# Reading a nanobody interface with a ComF family protein

The target is a ComF family protein from Limosilactobacillus.

Target sequence: MANCLLCNHSLTKKLTISEIIFPGPIREQVVCDDCFQKFNRYSDKDACQGCGRENDGNLCGDCRRWQQQYGWHLSHYPIFHYNQAMREFMQQYKFQGQYHLRAVFQQSLQKVINQMDYDFLVPIPVTNHTMRTRGFNQVTGLIENVQYTELIKHREKQKVAQSKKDRQSRLKTKQPFFLDKDINLRGRKVLLVDDIYTTGRTLYHAAELCYQNGCKRVQSLSLAR

Starting nanobody, numbered sequentially along the chain: EVKLVESGGGLVQPGGSLRLSCAASGGTLGFYLMGWYRQTPGKQRDLVADITYYGTTDYGDSVKGRFTISRDNTKNTVYLQMNSLKPEDTAVYYCARIWWILIRGRTEEYYYWGQGTQVTVSS

Here is the predicted structure of the unmutated complex.
């Protein structure tokens, strides 16, 4: 017998007739229905073509500004709204380091990812500092049950040399990522995965890196927006 | 509204060369995947070549090594250099602007076509 990962009440799995008659792997439930229903999934209604926020189906103002900067915009799918329940989940999982909570959304992400068209599933990396302090990448935890490629790594923070300080400060918006593996992206389709879409800056840096290395198409997915 | 205008088609002998151009008017090529497709009567349009904004190319198997696609984003023009032409290359050639929209995990592809230009390879 297991308890709900979010409320700690006992879980009672109700078997389907098929599971009773034809014994096989039983899908494990890790969150009760009452807790999971508090997460608000994006509907099938119109959404921004760039960031996936609910709107009239046109490119929103934020994504138009990104398009002006890059000449292109992201094609992003957020699965859940970043509502109060999601904020509380992220506080426990990401910021308090409760790694076991990764299981809450693994099946949800797997279902979405399995329906998407890509050659490489690529999680957004964390810094070495985050890995030392938190001990895990929150994104790879959410997708550990799907085959992914850690294609992209975060650059180390550099101490800023003080010799030409005014000029050096102008470079602070540089590309924070690099390709870690000797994989040919030419003509390939990449699906980037992150936990939360806020401004899109992280995903734009990663997508630019992929496109500059020959990708035909980059799309992105986040647990929340 | 952006319009795609093809030019450069015509009659050529086997082994000859042609260069097709596709110019965007009323705007830019943008960040679109641009391509050349061809169609013979009674058949579907087949990919000849496409090219990304950053210059990555792809070719249909029957034209690899003979055709070269390129794009000039400052001139808003896509080119198809066709060398060693064969009678089976005879078709109407269409320039295409291709983009996609991600709707709830489903990718939908969209094509915007030019009017086409006839290429005829015959003795």
């Amino acid at each position: 017998m297991a308890n709900c990962l979010l409320c700690n009440h006992s879980l009672t799995k109700k078997l389907t007739i098929s599971e009773i008659i034809f014994p096989g792997p039983i899908r494990e439930q890790v969150v009760c229905d009452d807790c999971f229903q508090k997460f608000n999934r994006y509907s099938d209604k119109d959404a921004c073509q760039g960031c996936g926020r609910e709107n009239d189906g046109n490119l929103c103002g934020d994504c138009r500004r990104w398009q002006q900067q890059y000449g292109w915009h992201l094609s992003h799918y957020p699965i859940f709204h970043y509502n109060q329940a999601m904020r509380e989940f992220m506080q426990q999982y990401k910021f308090q380091g409760q790694y076991h909570l990764r299981a809450v959304f693994q099946q949800s992400l797997q279902k979405v990812i399995n329906q998407m068209d890509y050659d490489f599933l690529v999680p957004i990396p964390v810094t070495n500092h985050t890995m030392r302090t938190r001990g895990f990448n929150q994104v790879t935890g959410l997708i550990e049950n799907v085959q992914y490629t850690e294609l992209i790594k975060h650059r180390e923070k550099q101490k800023v040399a003080q010799s030409k300080k005014d000029r050096q400060s102008r470079l602070k918006t540089k590309q924070p990522f690099f390709l870690d593996k000797d994989i040919n992206l030419r003509g390939r389709k990449v699906l980037l995965v992150d936990d939360i879409y806020t401004t899109g800056r992280t995903l734009y840096h990663a997508a630019e890196l992929c496109y500059q290395n020959g990708c035909k198409r980059v799309q992105s997915l986040s647990l929340a927006r | 509204e952006v319009k795609l205008v093809e030019s450069g088609g015509g009659l050529v002998q086997p082994g000859g060369s042609l260069r097709l151009s596709c110019a965007a008017s009323g705007g830019t090529l943008g960040f679109y995947l641009m391509g050349w497709y061809r169609q013979t009567p009674g058949k579907q349009r087949d990919l000849v070549a496409d090219i990304t904004y950053y210059g990555t190319t792809d070719y249909g198997d029957s034209v690899k090594g003979r055709f070269t696609i390129s794009r000039d984003n400052t001139k808003n023009t896509v080119y198809l250099q066709m060398n060693s032409l064969k009678p089976e290359d005879t078709a109407v050639y269409y320039c295409a602007r291709i983009w996609w929209i991600l709707i709830r995990g489903r990718t939908e592809e969209y094509y915007y076509w030019g009017q086409g230009t006839q290429v005829t390879v015959s003795s």

Every structure and binding outcome here comes from prediction rather than measurement.

## CDR3 and CDR2

Does p.Leu102Ile + p.Arg106Lys reduce the binder's affinity for the target? In CDR3, Leu102 rests against target His76, Tyr77, Met116 and Gln219, while binder Arg106 has no steady partner.

Prediction: No, affinity seems to increase. Ile102 keeps the same neighbours, and Lys106 meets target Gln115. A better hydrophobic fit or the added contact could explain the gain, but neither substitution is tested alone. Both carry forward in the current lead.

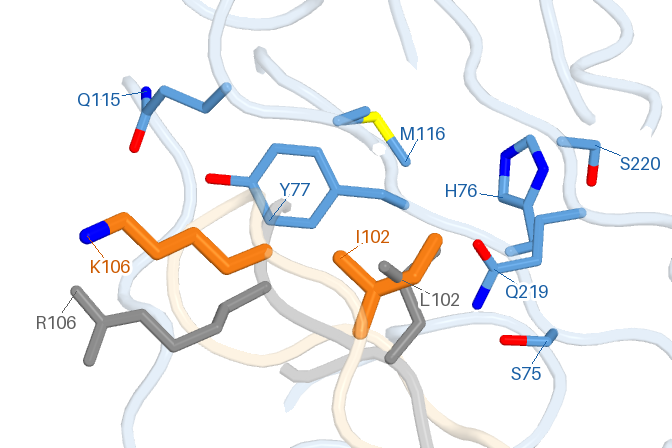
The p.Leu102Ile + p.Arg106Lys sites, with old side chains gray, new ones orange, and target residues including Tyr77, Gln115, Met116 and Gln219 blue. Each close-up shows one of several predicted models, with close polar atoms joined by dashes; the text follows the consensus of the predictions, so the two can differ.

After p.Asp50Ile + p.Arg104Gln, does binding go down? Asp50 in CDR2 forms a salt bridge with target Lys216, and Arg104 in CDR3 lies against target Asp44.

Prediction: Yes, it goes down sharply. The binder can no longer be placed with confidence. Each substitution removes a charge facing an opposite one, so either could contribute.

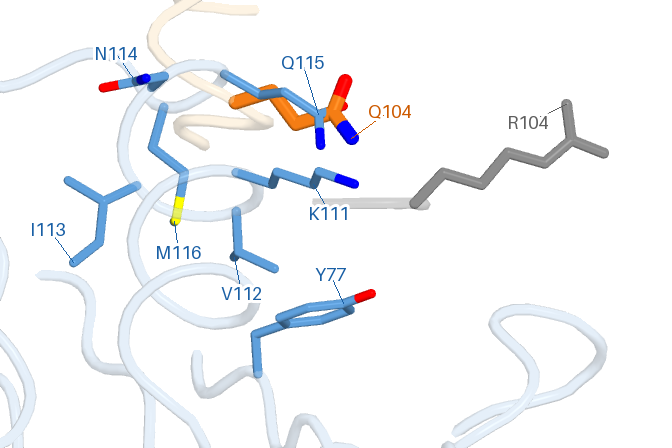
The p.Arg104Gln site, overlaid on the earlier pose, with target Tyr77 and Lys111 through Met116.

Suppose we introduce p.Asp50Lys alone, reversing the charge that pairs with target Lys216. What happens to binding?

Prediction: Binding decreases greatly, and no reliable complex emerges. A lysine facing another lysine probably turns attraction into repulsion. The current lead keeps Asp50.

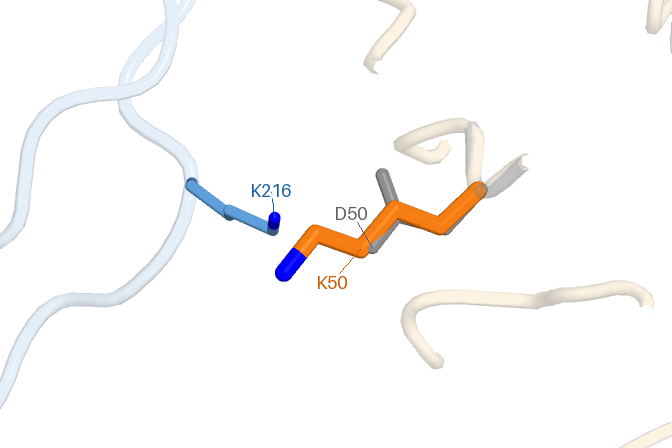
The p.Asp50Lys variant laid onto the earlier pose, with target Lys216.

## CDR1 and CDR3

Is p.Tyr32Phe + p.Trp100Tyr worth making? Tyr32 in CDR1 only grazes target Gln67 and His73, whereas Trp100 in CDR3 sits against target Arg217 and Gln219.

Prediction: Probably not; binding is expected to fall steeply, and the docking becomes uncertain. Both positions stay aromatic, but one loses a hydroxyl and the other some ring surface. Either loss might matter.

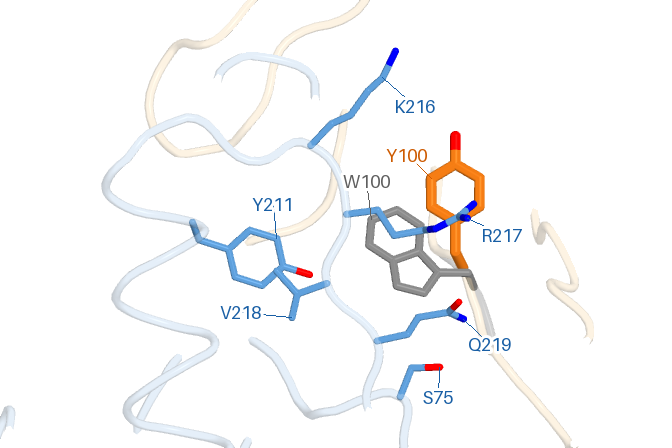
The p.Trp100Tyr site, overlaid on the earlier pose, with target residues including Arg217 and Gln219.

Should p.Leu33Asp be avoided? Leu33 in CDR1 leans on target Lys216.

Prediction: Yes, binding drops a long way, with no dependable bound arrangement. An acid near lysine may look attractive, but lysine also has a long hydrocarbon stem. Leucine may cover that stem, whereas aspartate could crowd more negative charge near binder Asp50 and Asp58.

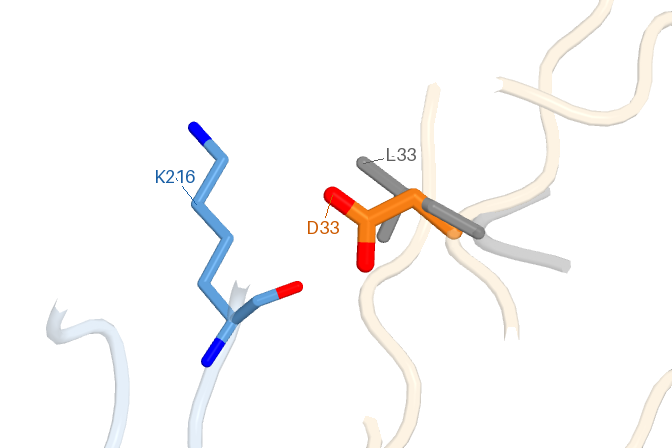
The p.Leu33Asp substitution with target Lys216.

Would p.Trp100Lys hurt how this binder sticks? It replaces the CDR3 ring lying against target Arg217 and Gln219.

Prediction: Yes, it should hurt badly. The binder finds no convincing position. A broad aromatic face suits an arginine neighbour, and lysine likely forfeits that packing while bringing a repelling charge.

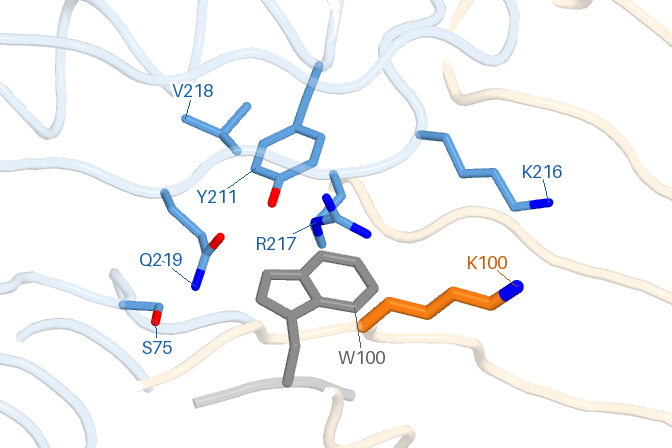
The p.Trp100Lys substitution with target residues including Arg217 and Gln219.

Does p.Gly105Pro reduce affinity? Gly105 in CDR3 lightly brushes target Tyr77, Val112, Gln115 and Met116.

Prediction: Yes, affinity seems to decrease greatly, leaving no trustworthy contacts to inspect. Glycine allows backbone angles that proline cannot adopt, and proline lacks a backbone NH, so the loop may lose the shape it needs. The current lead stands.

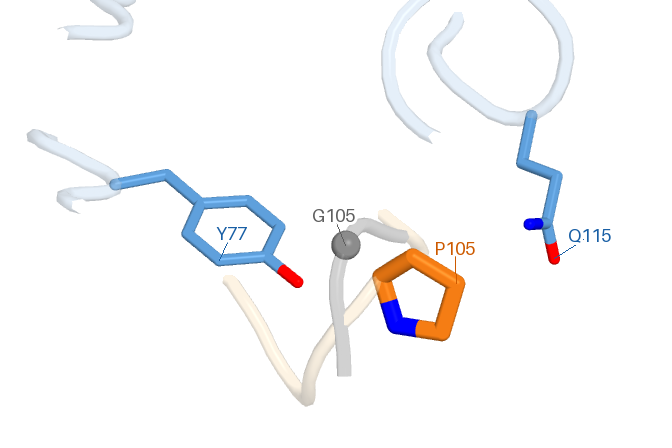
The p.Gly105Pro substitution with target Tyr77 and Gln115.

## CDR2 and the target surface around Lys216

After p.Thr52Ile + p.Lys106Asn, does binding go down? Thr52 in CDR2 just reaches target Cys215 and Lys216, and Lys106 in CDR3 rests on target Gln115.

Prediction: Yes, it goes down a great deal, and the binder's placement is unclear. Isoleucine might crowd a spot suited to a small polar residue, or asparagine might fall short of target Gln115. This design cannot separate the two.

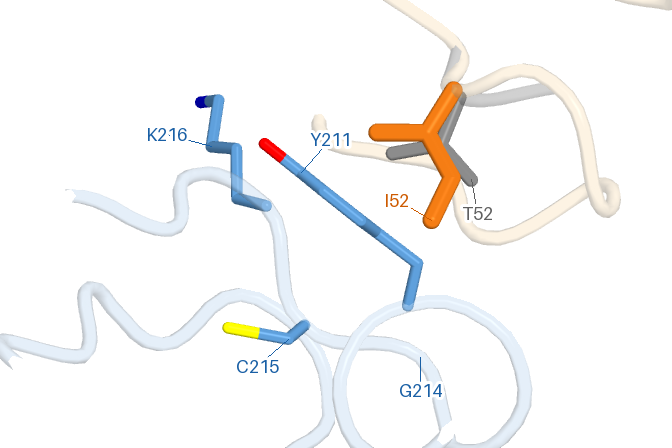
The p.Thr52Ile site, overlaid on the earlier pose, with target Tyr211, Gly214, Cys215 and Lys216.

Suppose we introduce p.Tyr54Trp, enlarging the CDR2 ring that lies against Tyr211 and Gln212 on a target helix. What happens to binding?

Prediction: Binding decreases sharply. No well-defined complex results. Tryptophan is bulkier and lacks the hydroxyl, which suggests that this site needs tyrosine's particular shape or polarity.

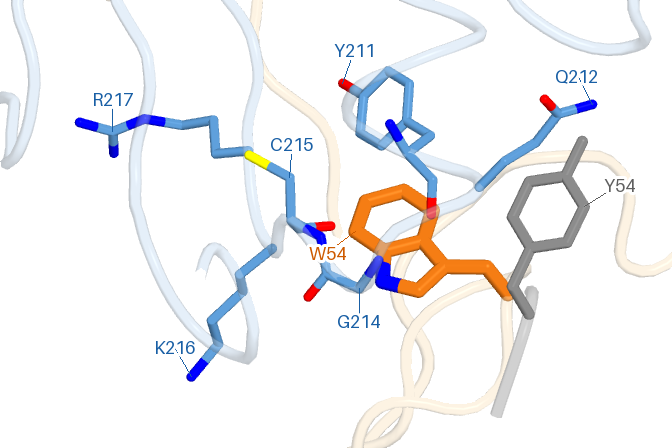
The p.Tyr54Trp variant laid onto the earlier pose, with target residues including Tyr211 and Gln212.

Is p.Asp58Tyr worth trying? Like Asp50, Asp58 in CDR2 makes a salt bridge with target Lys216.

Prediction: Probably not; a large fall in binding is expected. The binder cannot be positioned reliably. Tyrosine removes the charge and adds bulk, and together with the Asp50 result this suggests that the target lysine is best held by both acids.

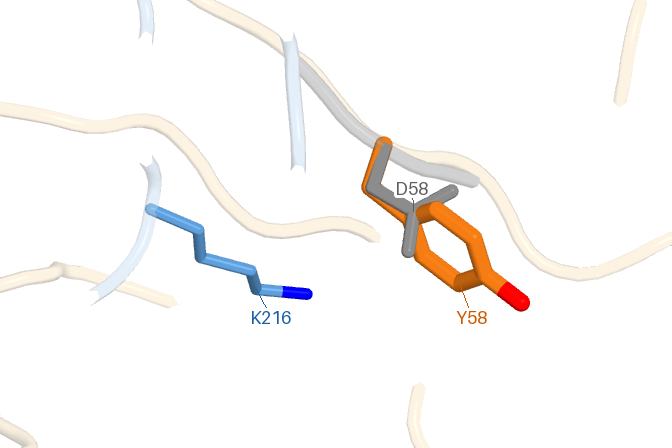
The p.Asp58Tyr variant laid onto the earlier pose, with target Lys216.

## CDR3 beside target Asp44 and Gln49

Should p.Arg104Gln on its own be avoided? Binder Arg104 touches Asp44 in a target loop.

Prediction: Yes, binding drops, and the bound geometry is uncertain. Neutral glutamine presumably gives up an attraction to the acid. The loss is milder than with p.Asp50Ile + p.Arg104Gln, implying that the Asp50 substitution adds harm of its own. Arg104 stays.

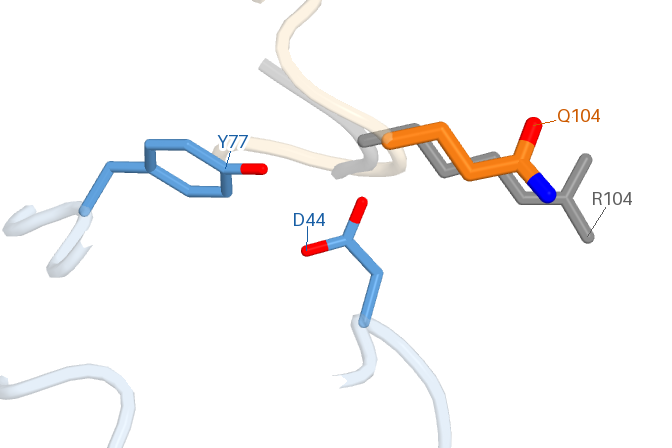
The p.Arg104Gln substitution with target Asp44 and Tyr77.

Would p.Ile101His hurt the binder's hold on the target? Ile101 in CDR3 sits against target Gln49.

Prediction: No, it should actually help. His101 keeps that contact, and binder Trp99 now meets target His73. A polar ring able to form hydrogen bonds may suit the glutamine and its loop better than a hydrocarbon does. This design becomes the current lead.

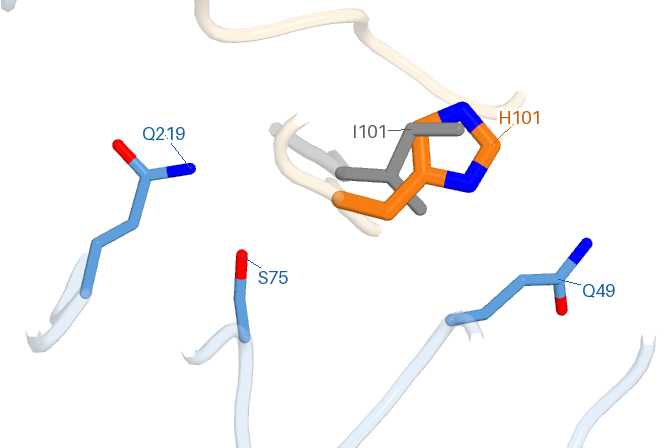
The p.Ile101His substitution with target Gln49, Ser75 and Gln219.

## Along CDR1

Does p.Thr28Asp reduce affinity? Binder Thr28 has no consistent contact with the target.

Prediction: Yes, affinity seems to decrease steeply, and no credible complex is found. The contacts do not explain this, though an effect on the loop's shape is possible. Thr28 is retained.

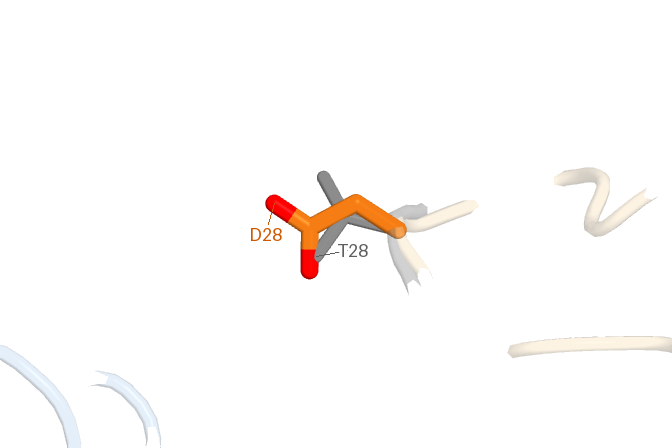
The p.Thr28Asp variant laid onto the earlier pose, with no target residue close enough to draw.

After p.Phe31Thr, does binding go down? Binder Phe31 lies against Gly71 and Trp72 in a target loop.

Prediction: No, it goes up instead, and by a lot. Thr31 makes a backbone-to-backbone hydrogen bond with target Gly71, and binder Gly30 gains a backbone hydrogen bond to target Gln67. Binder Tyr32 settles against target Tyr211 and hydrogen-bonds to the backbone of target Cys215, while binder Trp99 leaves target His73. The smaller side chain probably lets CDR1 sit closer. Thr31 joins the current lead.

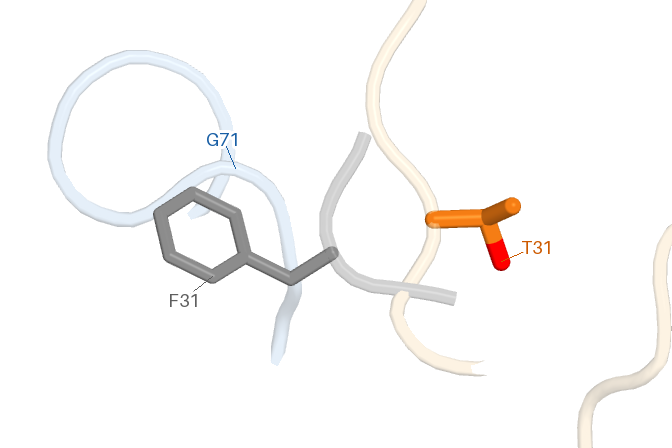
The p.Phe31Thr substitution with target Gly71, the old binder laid onto the new pose.

Suppose we introduce p.Leu29Phe, at a binder position with no steady target partner. What happens to binding?

Prediction: Binding stays about level. Phe29 skims target Gln67, and the backbone hydrogen bonds of binder Gly30 and Thr31 disappear. Their loss costs little here, so they may not be the whole reason Thr31 helps. The current lead keeps Leu29.

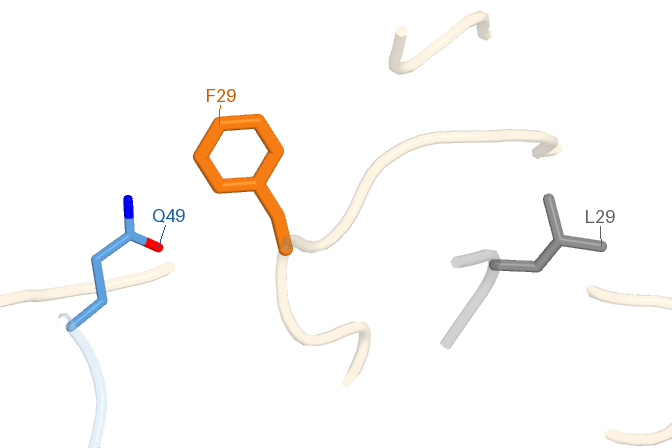
The p.Leu29Phe substitution with target Gln49, the old binder laid onto the new pose.

## Facing target Lys216 and Arg217

Is p.Asp50His + p.Trp100Gln worth making? Binder Asp50 pairs with target Lys216, and binder Trp100 covers target Arg217 and Gln219.

Prediction: Probably not; binding is expected to fall heavily, with no secure placement of the binder. Losing the acid and losing the large ring are both plausible causes, consistent with the other designs at these positions, but their shares are unknown.

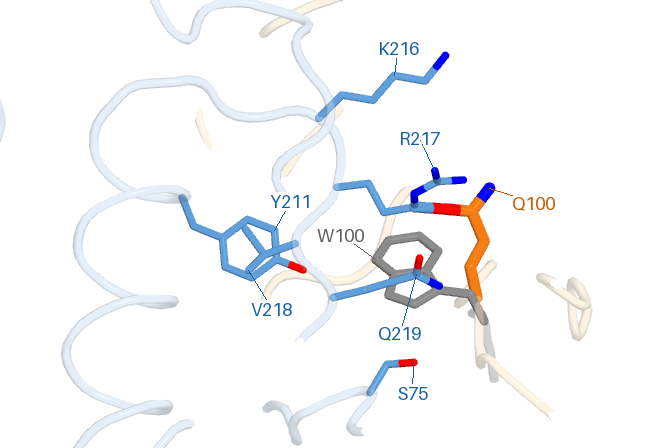
The p.Trp100Gln site with target residues including Lys216, Arg217 and Gln219.

## The whole interface

The best design overall carries p.Phe31Thr + p.Ile101His + p.Leu102Ile + p.Arg106Lys. It is predicted to bind far better than the starting nanobody, through a confidently modelled interface.

Final sequence: EVKLVESGGGLVQPGGSLRLSCAASGGTLGTYLMGWYRQTPGKQRDLVADITYYGTTDYGDSVKGRFTISRDNTKNTVYLQMNSLKPEDTAVYYCARIWWHIIRGKTEEYYYWGQGTQVTVSS

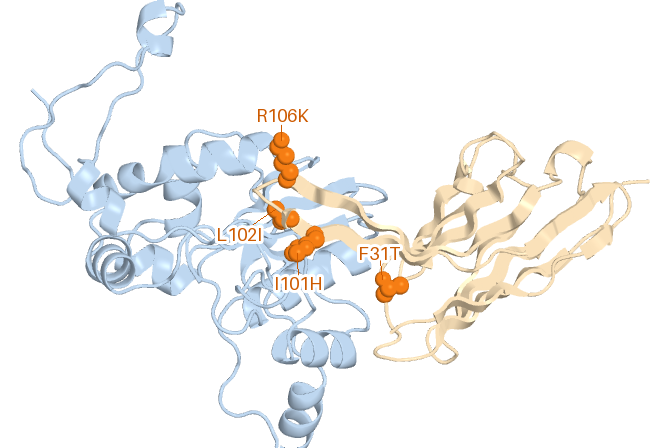
The final complex, with the target pale blue, the binder pale orange, and side chains that differ from the start as orange spheres.

The predictions favor a binder that surrounds target Lys216, with acids at binder positions 50 and 58 for its charge and Leu33 and Tyr32 alongside. They also favor particular aromatics: Tyr54 against target Trp72, Tyr211 and Gln212, and Trp100 against target Arg217 and Gln219.

In CDR1, they prefer threonine to bulky phenylalanine at position 31, next to target Gly71. In CDR3, they favor polar His101, which touches target Gln49 and hydrogen-bonds to the backbone of target Cys48, positive Arg104 near target Asp44, and flexible Gly105, whose backbone bonds to target Tyr77. Hydrophobic Ile102 and long, charged Lys106 are supported as a pair.

The substitutions they disfavor remove either acid, put another acid at position 33, replace Trp100, enlarge Tyr54, neutralize Arg104 or stiffen position 105 with proline. They also disfavor aspartate at position 28, so even a binder residue with no steady contact may not be free to change.